# Side-chain edits in a minibinder against an Aeromonas antirestriction protein

The starting design was a helical minibinder of 67 residues, set against an antirestriction protein from Aeromonas, or possibly one domain of it. A structure prediction model generated both the structures and the binding outcomes described here, and none was measured.

Target sequence: MDALIAGLVIDSKRMDMMPKYFGRWMMKTEGNIYGWMKEICASYSGGYWDMWEVSNGAFFMVPPLKKEGYTLSINGNGFEGVLTAHATGVVACLFAYYYMWEMTDDDLFVRLYHALREYALTLEEHSLIFSALD

Starting binder sequence: EEEFKKKLKKRFYEVVKKEEGIEGIEEVIEIADEYIEQLNYEDYKNIKDAEELIVKKFKIFLKVFLQ

Predicted complex (target, then binder):
């Protein structure tokens, strides 16, 4: 069973990531990622997010590391649970990509969404992630 | 917070003036305005040179969007 390879984006390449993955939607997608984080996590107080690339073409962002994790509360499906920063970032990005697809009809978000879901299946927290999305 | 957003808008409009008359520039302005209004100052107050970082991001966006 082959694992996907996820890599943390180094500082010198961060400015290349948004145009690479989001193109003309780069500003709106970034804003929506942060907006979804605020929506799903009442205690979120901001911070500098890490960027991650996955070997299957997925891209996602991760909020600042938090020892106790992030408590997510999602109105749409009633989910409540505590996730690591890494898994929280995956959830926030998946919500943002789906929303962006609904808003734009741009297939790039379909590809990003499915690639990130594929990556999420490889994570220890996959059950929590998919429960939050449900 | 309002002063930070106002300064960002000013910096952005200076960048955009060089591209006046190009197709799509009005949409670029709308997207940038929305982005600036949605910014959470708390996310940027501890980042060194946050204004310059965001202006650089706008320049990249302008290039990508108008191409």

The binder met the target through its second and third helices and the loop between them. Binder I31, Y35, K57, F58 and F61 surrounded target M27, with Y35 and K57 also making polar bonds to target E30. Binder L53, K56 and I60 lay against target M15, while V64 and F65 reached the target loop at G23 and R24. Binder D43 and I47 met another target loop, from G46 to Y48.

Each mutant was made from, and compared with, the best design so far, called the template. All edited positions belong to the binder.

(1) The first edit was I to L at position 47, in helix 3, where isoleucine rested against target Y48. The mutant was predicted to bind about as tightly as the template, which was retained. Leucine kept no lasting hold on the target, suggesting that the original contact contributed little.

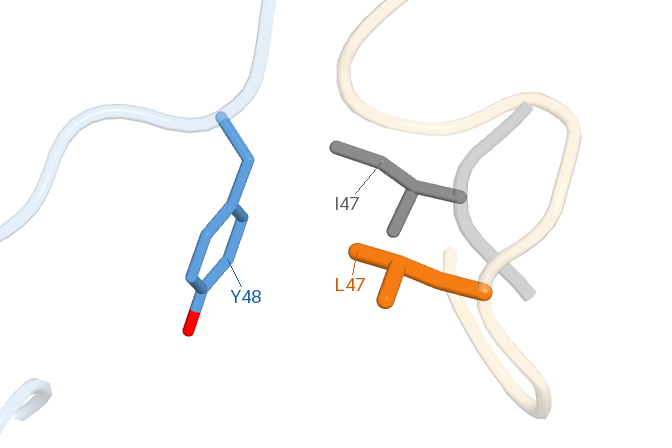
I47L beside target Y48, with the old side chain in gray, the new one in orange and target residues in blue. Each close-up shows one of several predicted models, with close polar atoms joined by dashes; some don't hold up in repeat predictions, and the text doesn't count them.

(2) Three edits were combined: D to N at position 43, F to L at 61 and F to K at 65. Loop residue D43 had touched target G46 and hydrogen-bonded to the G47 backbone. In helix 3, F61 had covered target M26 and M27, and F65 had met target R24. A weaker binder was expected, and the edits were dropped. The model could not place it reliably. Losing two aromatic rings may have mattered, but no single edit could be blamed.

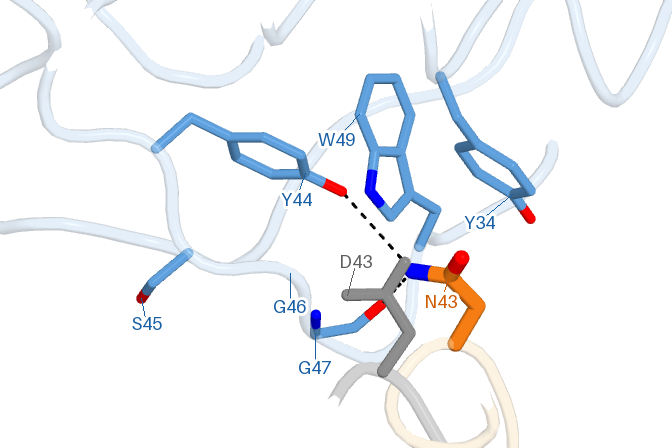
D43N with target Y34, Y44, S45, G46, G47 and W49.

(3) Next came F to Y at position 65, whose ring lay along target R24. Predicted binding was essentially unchanged, and the template stayed. Tyrosine preserved the contact and added a hydrogen bond to R24. At this probably exposed edge, the new bond may merely have replaced one to water.

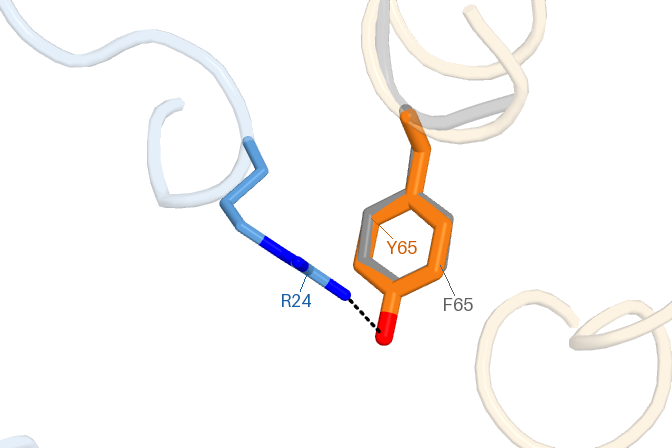
F65Y and target R24.

(4) The edit K to F at position 57 replaced a helix 3 lysine that touched target M27 and formed a salt bridge with target E30. This mutant was predicted to bind more weakly and was set aside. Its placement was uncertain. Lysine offers both a hydrocarbon stem for methionine and a positive tip for glutamate, and losing the charge was a plausible cause.

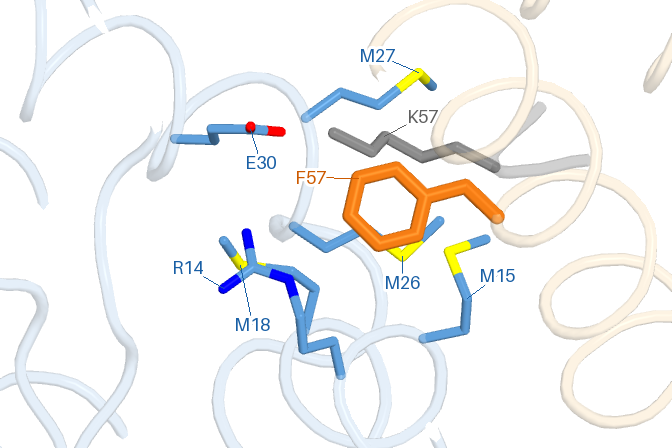
K57F among target R14, M15, M18, M26, M27 and E30.

(5) The isoleucine against target Y48 was edited again, I to E at position 47. No real change in binding was predicted, so the template stood. Glutamate made no persistent target contact. With both leucine and an acid tolerated, this position appeared to bear little of the interface.

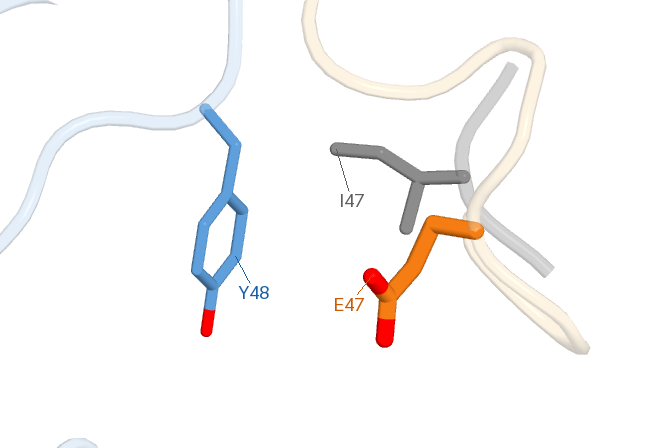
I47E next to target Y48.

(6) This mutant carried N to D at position 40, K to E at 57 and F to K at 58. Loop residue N40 had no regular partner, whereas K57 and F58 both touched target M27, and K57 paired with target E30. It was expected to be a weaker binder and was not kept. No dependable complex emerged. An acid facing E30 and a charge beside M27 were both plausible liabilities, though their effects were not separated.

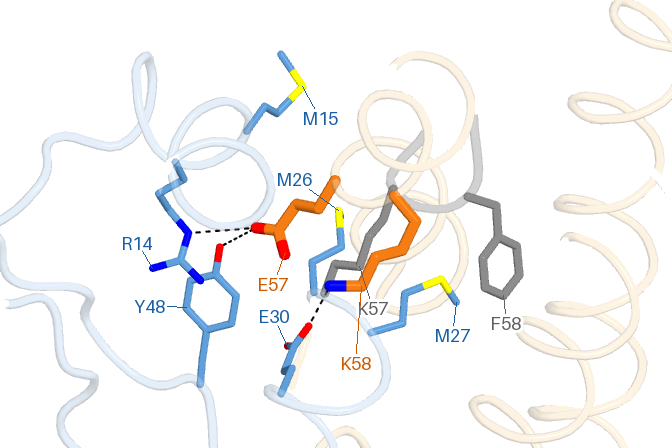
K57E and F58K with target R14, M15, M26, M27, E30 and Y48.

(7) A single loop edit, D to M at position 43, replaced the aspartate that touched target G46 and bonded to the G47 backbone. The mutant was predicted to bind far more tightly and became the template. Methionine lay against target G47 and Y48. Elsewhere, binder E34 gained a salt bridge to target K28, and binder E42 reached target G46. A flexible, nonpolar chain probably suited the flat glycine and aromatic surfaces better than a charge that is costly to strip of water.

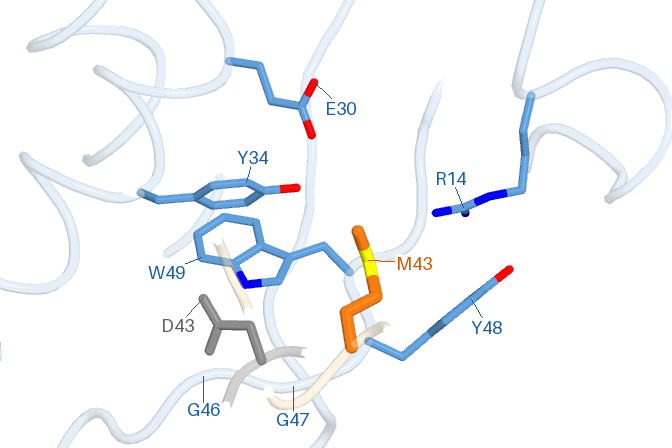
D43M with target R14, E30, Y34, G46, G47, Y48 and W49.

(8) On the M43 template, F to V at position 61 replaced the ring over target M26 and M27. Much weaker binding was predicted, and phenylalanine was retained. Valine still touched both methionines, but binder K57 and F58 lost target M27, and binder I60 lost target M15. Binder K5 also came near the like-charged target K38. The smaller side chain apparently failed to support the surrounding packing.

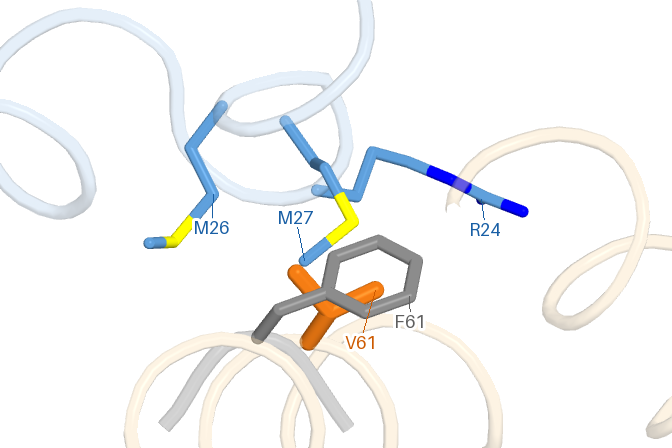
F61V with target R24, M26 and M27.

(9) Three edits fell where helix 2 ran into the loop: E to I at position 37, Q to N at 38 and N to V at 40. E37 had grazed target K38, and Q38 had rested on target G31. In this template, N40 touched target Y34 and hydrogen-bonded to the target G47 backbone. The result was expected to be a far weaker binder and was discarded. None of the replacements stayed in contact with the target. Lost reach and hydrogen bonding were likely causes, although the individual shares were unknown.

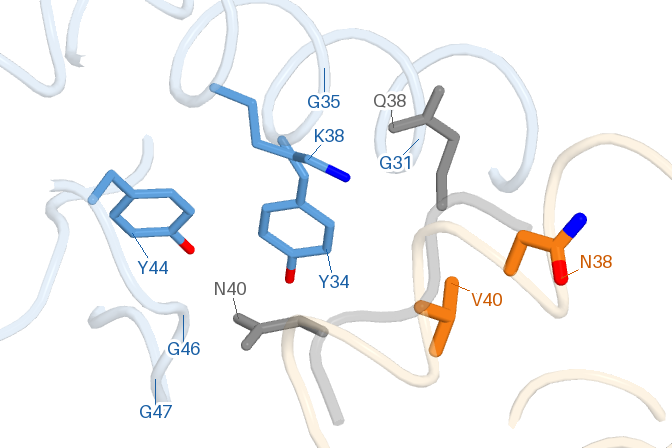
Q38N and N40V with target G31, Y34, G35, K38, Y44, G46 and G47.

(10) The edit L to V at position 39 concerned a loop residue with no consistent target partner. The mutant was predicted to bind more weakly, and leucine stayed. Valine was no more engaged, so the contacts did not explain the result.

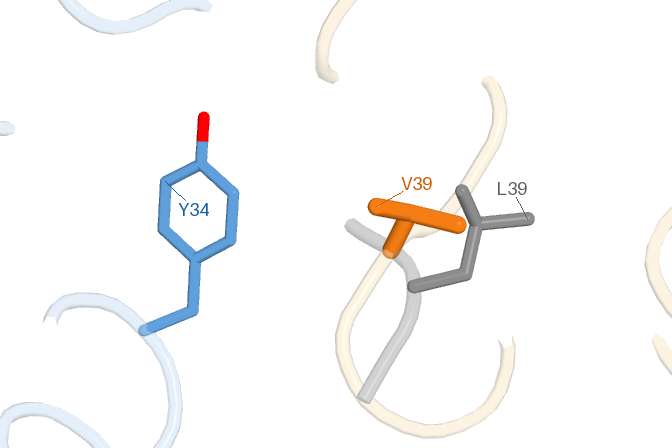
L39V near target Y34.

(11) The next mutant joined E to N at position 27, Y to T at 35 and F to Y at 61. In helix 2, E27 had brushed target R24 and W25, while Y35 had touched target M27 and hydrogen-bonded to target E30. F61 had covered target M26 and M27. Binding was predicted to be much weaker, leaving the template in place. The model found no reliable arrangement. Altering two rings around M27 at once may have disrupted the center of the interface.

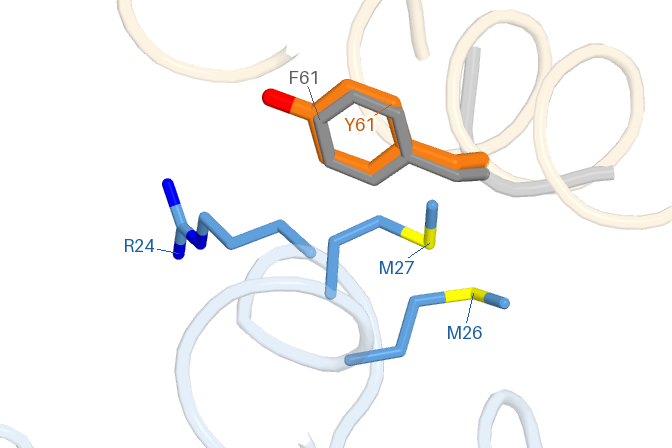
F61Y with target R24, M26 and M27.

(12) The edit E to K at position 42 reversed the charge of a loop residue lying against target G46. The mutant was expected to bind about as well as the template and was not adopted. Lysine hydrogen-bonded to target S45 instead, apparently exchanging one contact for another of similar value.

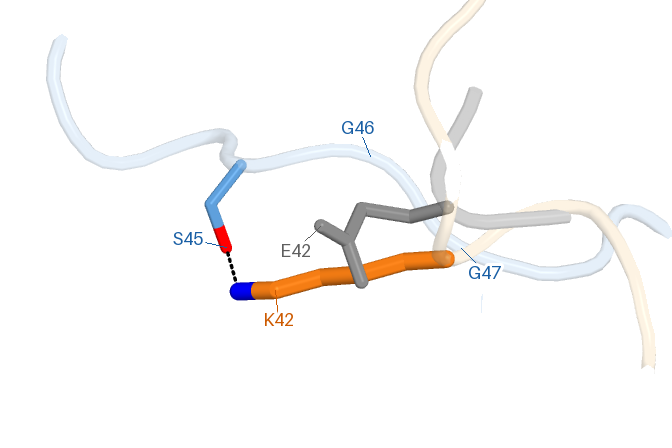
E42K beside target S45, G46 and G47.

(13) Three edits were made together: Y to F at position 35, A to V at 50 and I to L at 60. Y35 had touched target M27 and bonded to target E30. In helix 3, A50 had no regular target contact, and I60 had nestled among target M15, P19 and M26. A far weaker binder was expected, and the template was kept. The binder's position could not be modelled with confidence. Although chemically conservative, the edits removed the hydroxyl serving E30 and reshaped two nonpolar side chains, any of which could have mattered.

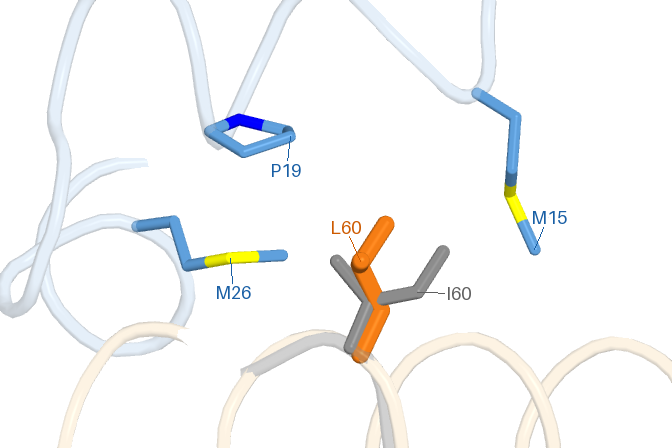
I60L among target M15, P19 and M26.

(14) This mutant combined N to Q at position 40, M to L at 43 and V to E at 64. N40 had engaged target Y34 and the G47 backbone, M43 target G47 and Y48, and V64, in helix 3, target G23. It was predicted to bind more weakly and was rejected. Q40 reached target K38 and hydrogen-bonded to target Y44, L43 kept only target Y48, and E64 touched target P19 and G23. Binder Y35 lost its bond to target E30, binder E42 left target G46, and binder K57 left target M27. The new contacts seemingly did not repay these losses.

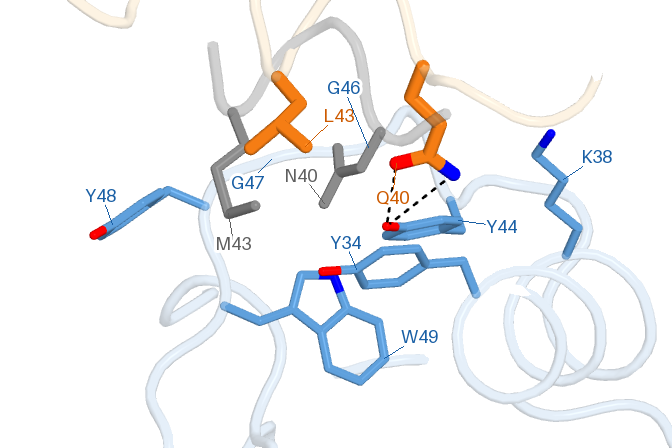
N40Q and M43L with target Y34, K38, Y44, G46, G47, Y48 and W49.

(15) The edit V to I at position 64 enlarged the side chain facing target G23. Predicted binding stayed about level, and valine was retained. Isoleucine touched target P19 and R24 as well as G23, suggesting that there was room here but little to gain by filling it.

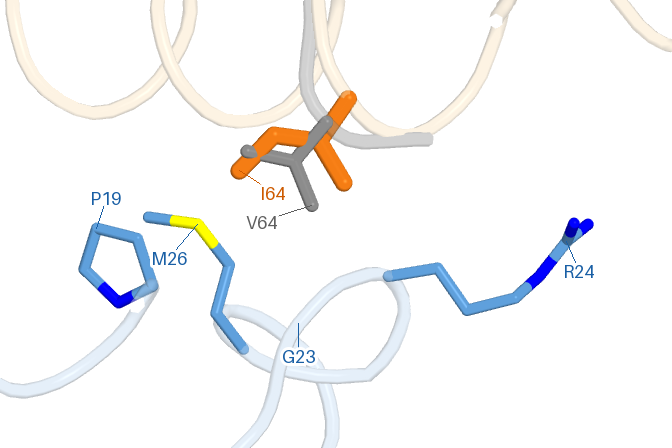
V64I with target P19, G23, R24 and M26.

(16) The next edits were E to K at position 37, Y to P at 41 and E to K at 42. E37 had only skimmed target K38, loop residue Y41 had no lasting partner, and E42 had touched target G46. This mutant was predicted to bind more tightly and became the template, with M43 carried forward. K37 made a backbone hydrogen bond to target K38. K42 hydrogen-bonded to target S45, including its backbone, and paired backbone to backbone with target Y48. Binder K45 gained a salt bridge to target D11 and contact with Y48, and binder V64 reached target M26, although binder E34 lost its bridge to target K28. P41 stayed off the target but may have stiffened the loop. Since K42 alone had been neutral, the gain probably required at least one of the other edits.

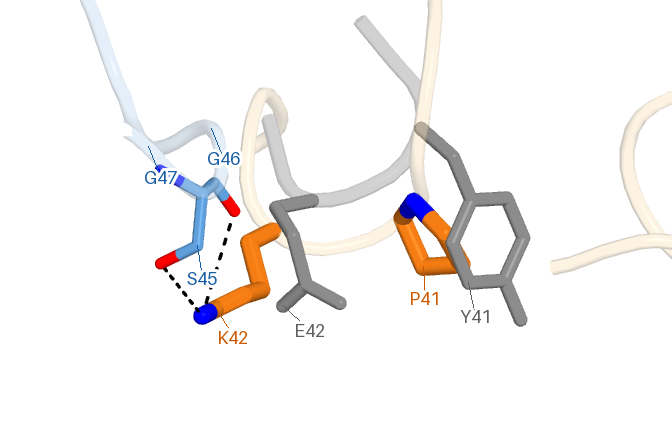
E42K and Y41P beside target S45, G46 and G47.

(17) On this template, Y to M at position 35 replaced the tyrosine that touched target M27 and hydrogen-bonded to target E30. The mutant was expected to be a much weaker binder and was dropped. Methionine kept M27 but lost E30. Binder K37 also lost its bond to target K38, and binder Q38 left target G31 and Y34. The ring and its hydroxyl probably helped seat the end of helix 2.

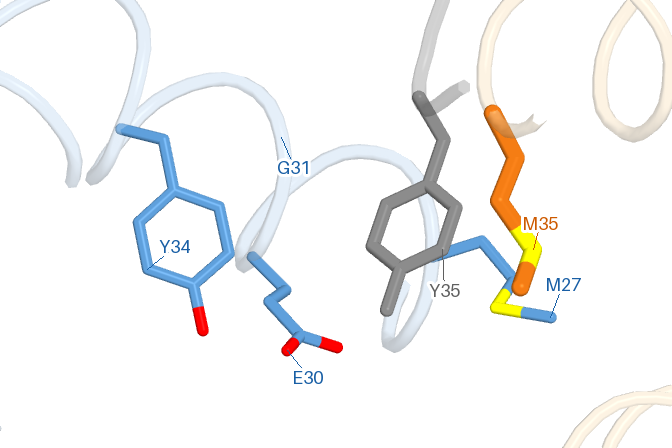
Y35M with target M27, E30, G31 and Y34.

(18) Another mutant carried K to V at position 45, K to V at 56 and F to Y at 61. Loop residue K45 had paired with target D11 and touched target Y48. In helix 3, K56 had grazed target M15, and F61 had covered target M26 and M27. Far weaker binding was predicted, and the template was unchanged. V56 settled against M15 and Y61 kept both methionines, but V45 lost its partners. Binder Q38 lost a hydrogen bond to target K38, and binder K42 lost its bonds to the target S45 and Y48 backbones. A loosened loop was one plausible cause.

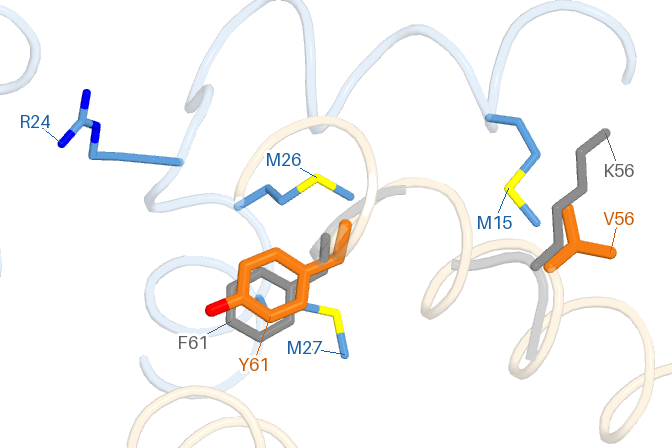
F61Y and K56V with target M15, R24, M26 and M27.

(19) The edit F to Y at position 61 was then made alone, on the ring covering target M26 and M27. The mutant was predicted to bind more weakly and was not kept. Tyrosine touched both methionines, but binder V64 lost target M26. The hydroxyl probably fitted poorly in this nonpolar patch. The decline was smaller than in mutant 18, implying that the edits at 45 or 56 had added to that loss.

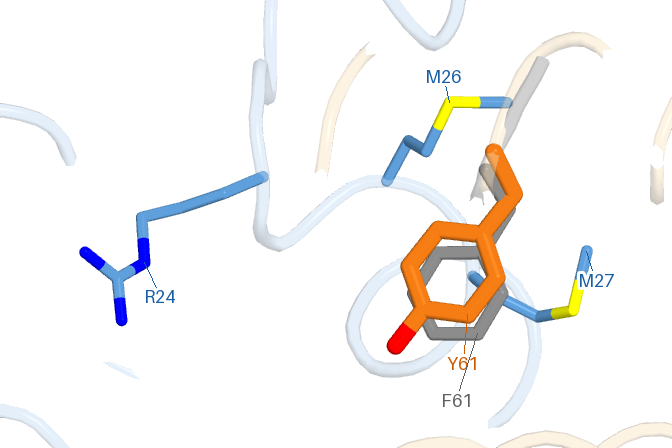
F61Y alone, with target R24, M26 and M27.

The best design overall was mutant 16, carrying K37, P41, K42 and M43. It was predicted to bind far more tightly than the starting design, and its interface was modelled with confidence.

Final binder sequence: EEEFKKKLKKRFYEVVKKEEGIEGIEEVIEIADEYIKQLNPKMYKNIKDAEELIVKKFKIFLKVFLQ

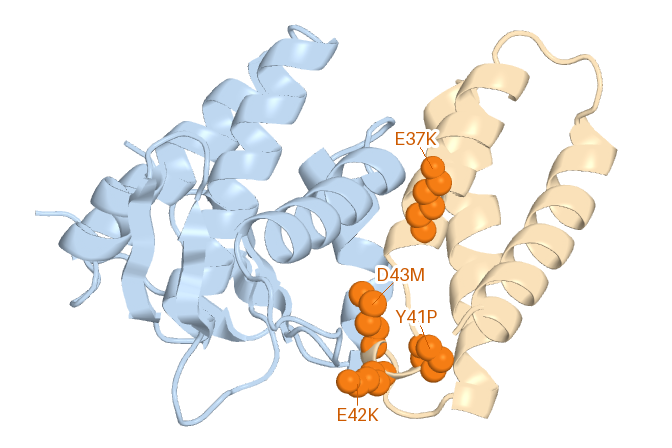
The whole final complex, with the target in pale blue, the binder in pale orange and side chains that differ from the start as orange spheres.

Against this target, the predictions favored a nonpolar cover for target M15, M26 and M27, supplied by binder I31, L53, F58, I60 and F61. Phenylalanine was preferred at 61 over both the smaller valine and the more polar tyrosine. Beside this patch, target E30 was best served by binder Y35 and K57, each combining a hydrocarbon surface with a polar tip. Purely nonpolar replacements at either position were predicted to weaken binding.

The predicted gains came from the binder loop and the adjoining end of helix 2. Methionine at 43, which finally lay against target Y34, G46 and G47, was strongly favored over aspartate. K37, P41 and K42 were favored as a group, accompanied by backbone hydrogen bonds and a salt bridge from binder K45 to target D11. The predictions also supported keeping binder Q38 and N40, though these were edited only in combinations, and argued against shortening L39. Positions 47, 64 and 65 tolerated the single edits tried, and extra contacts at 64 and 65 brought no predicted benefit.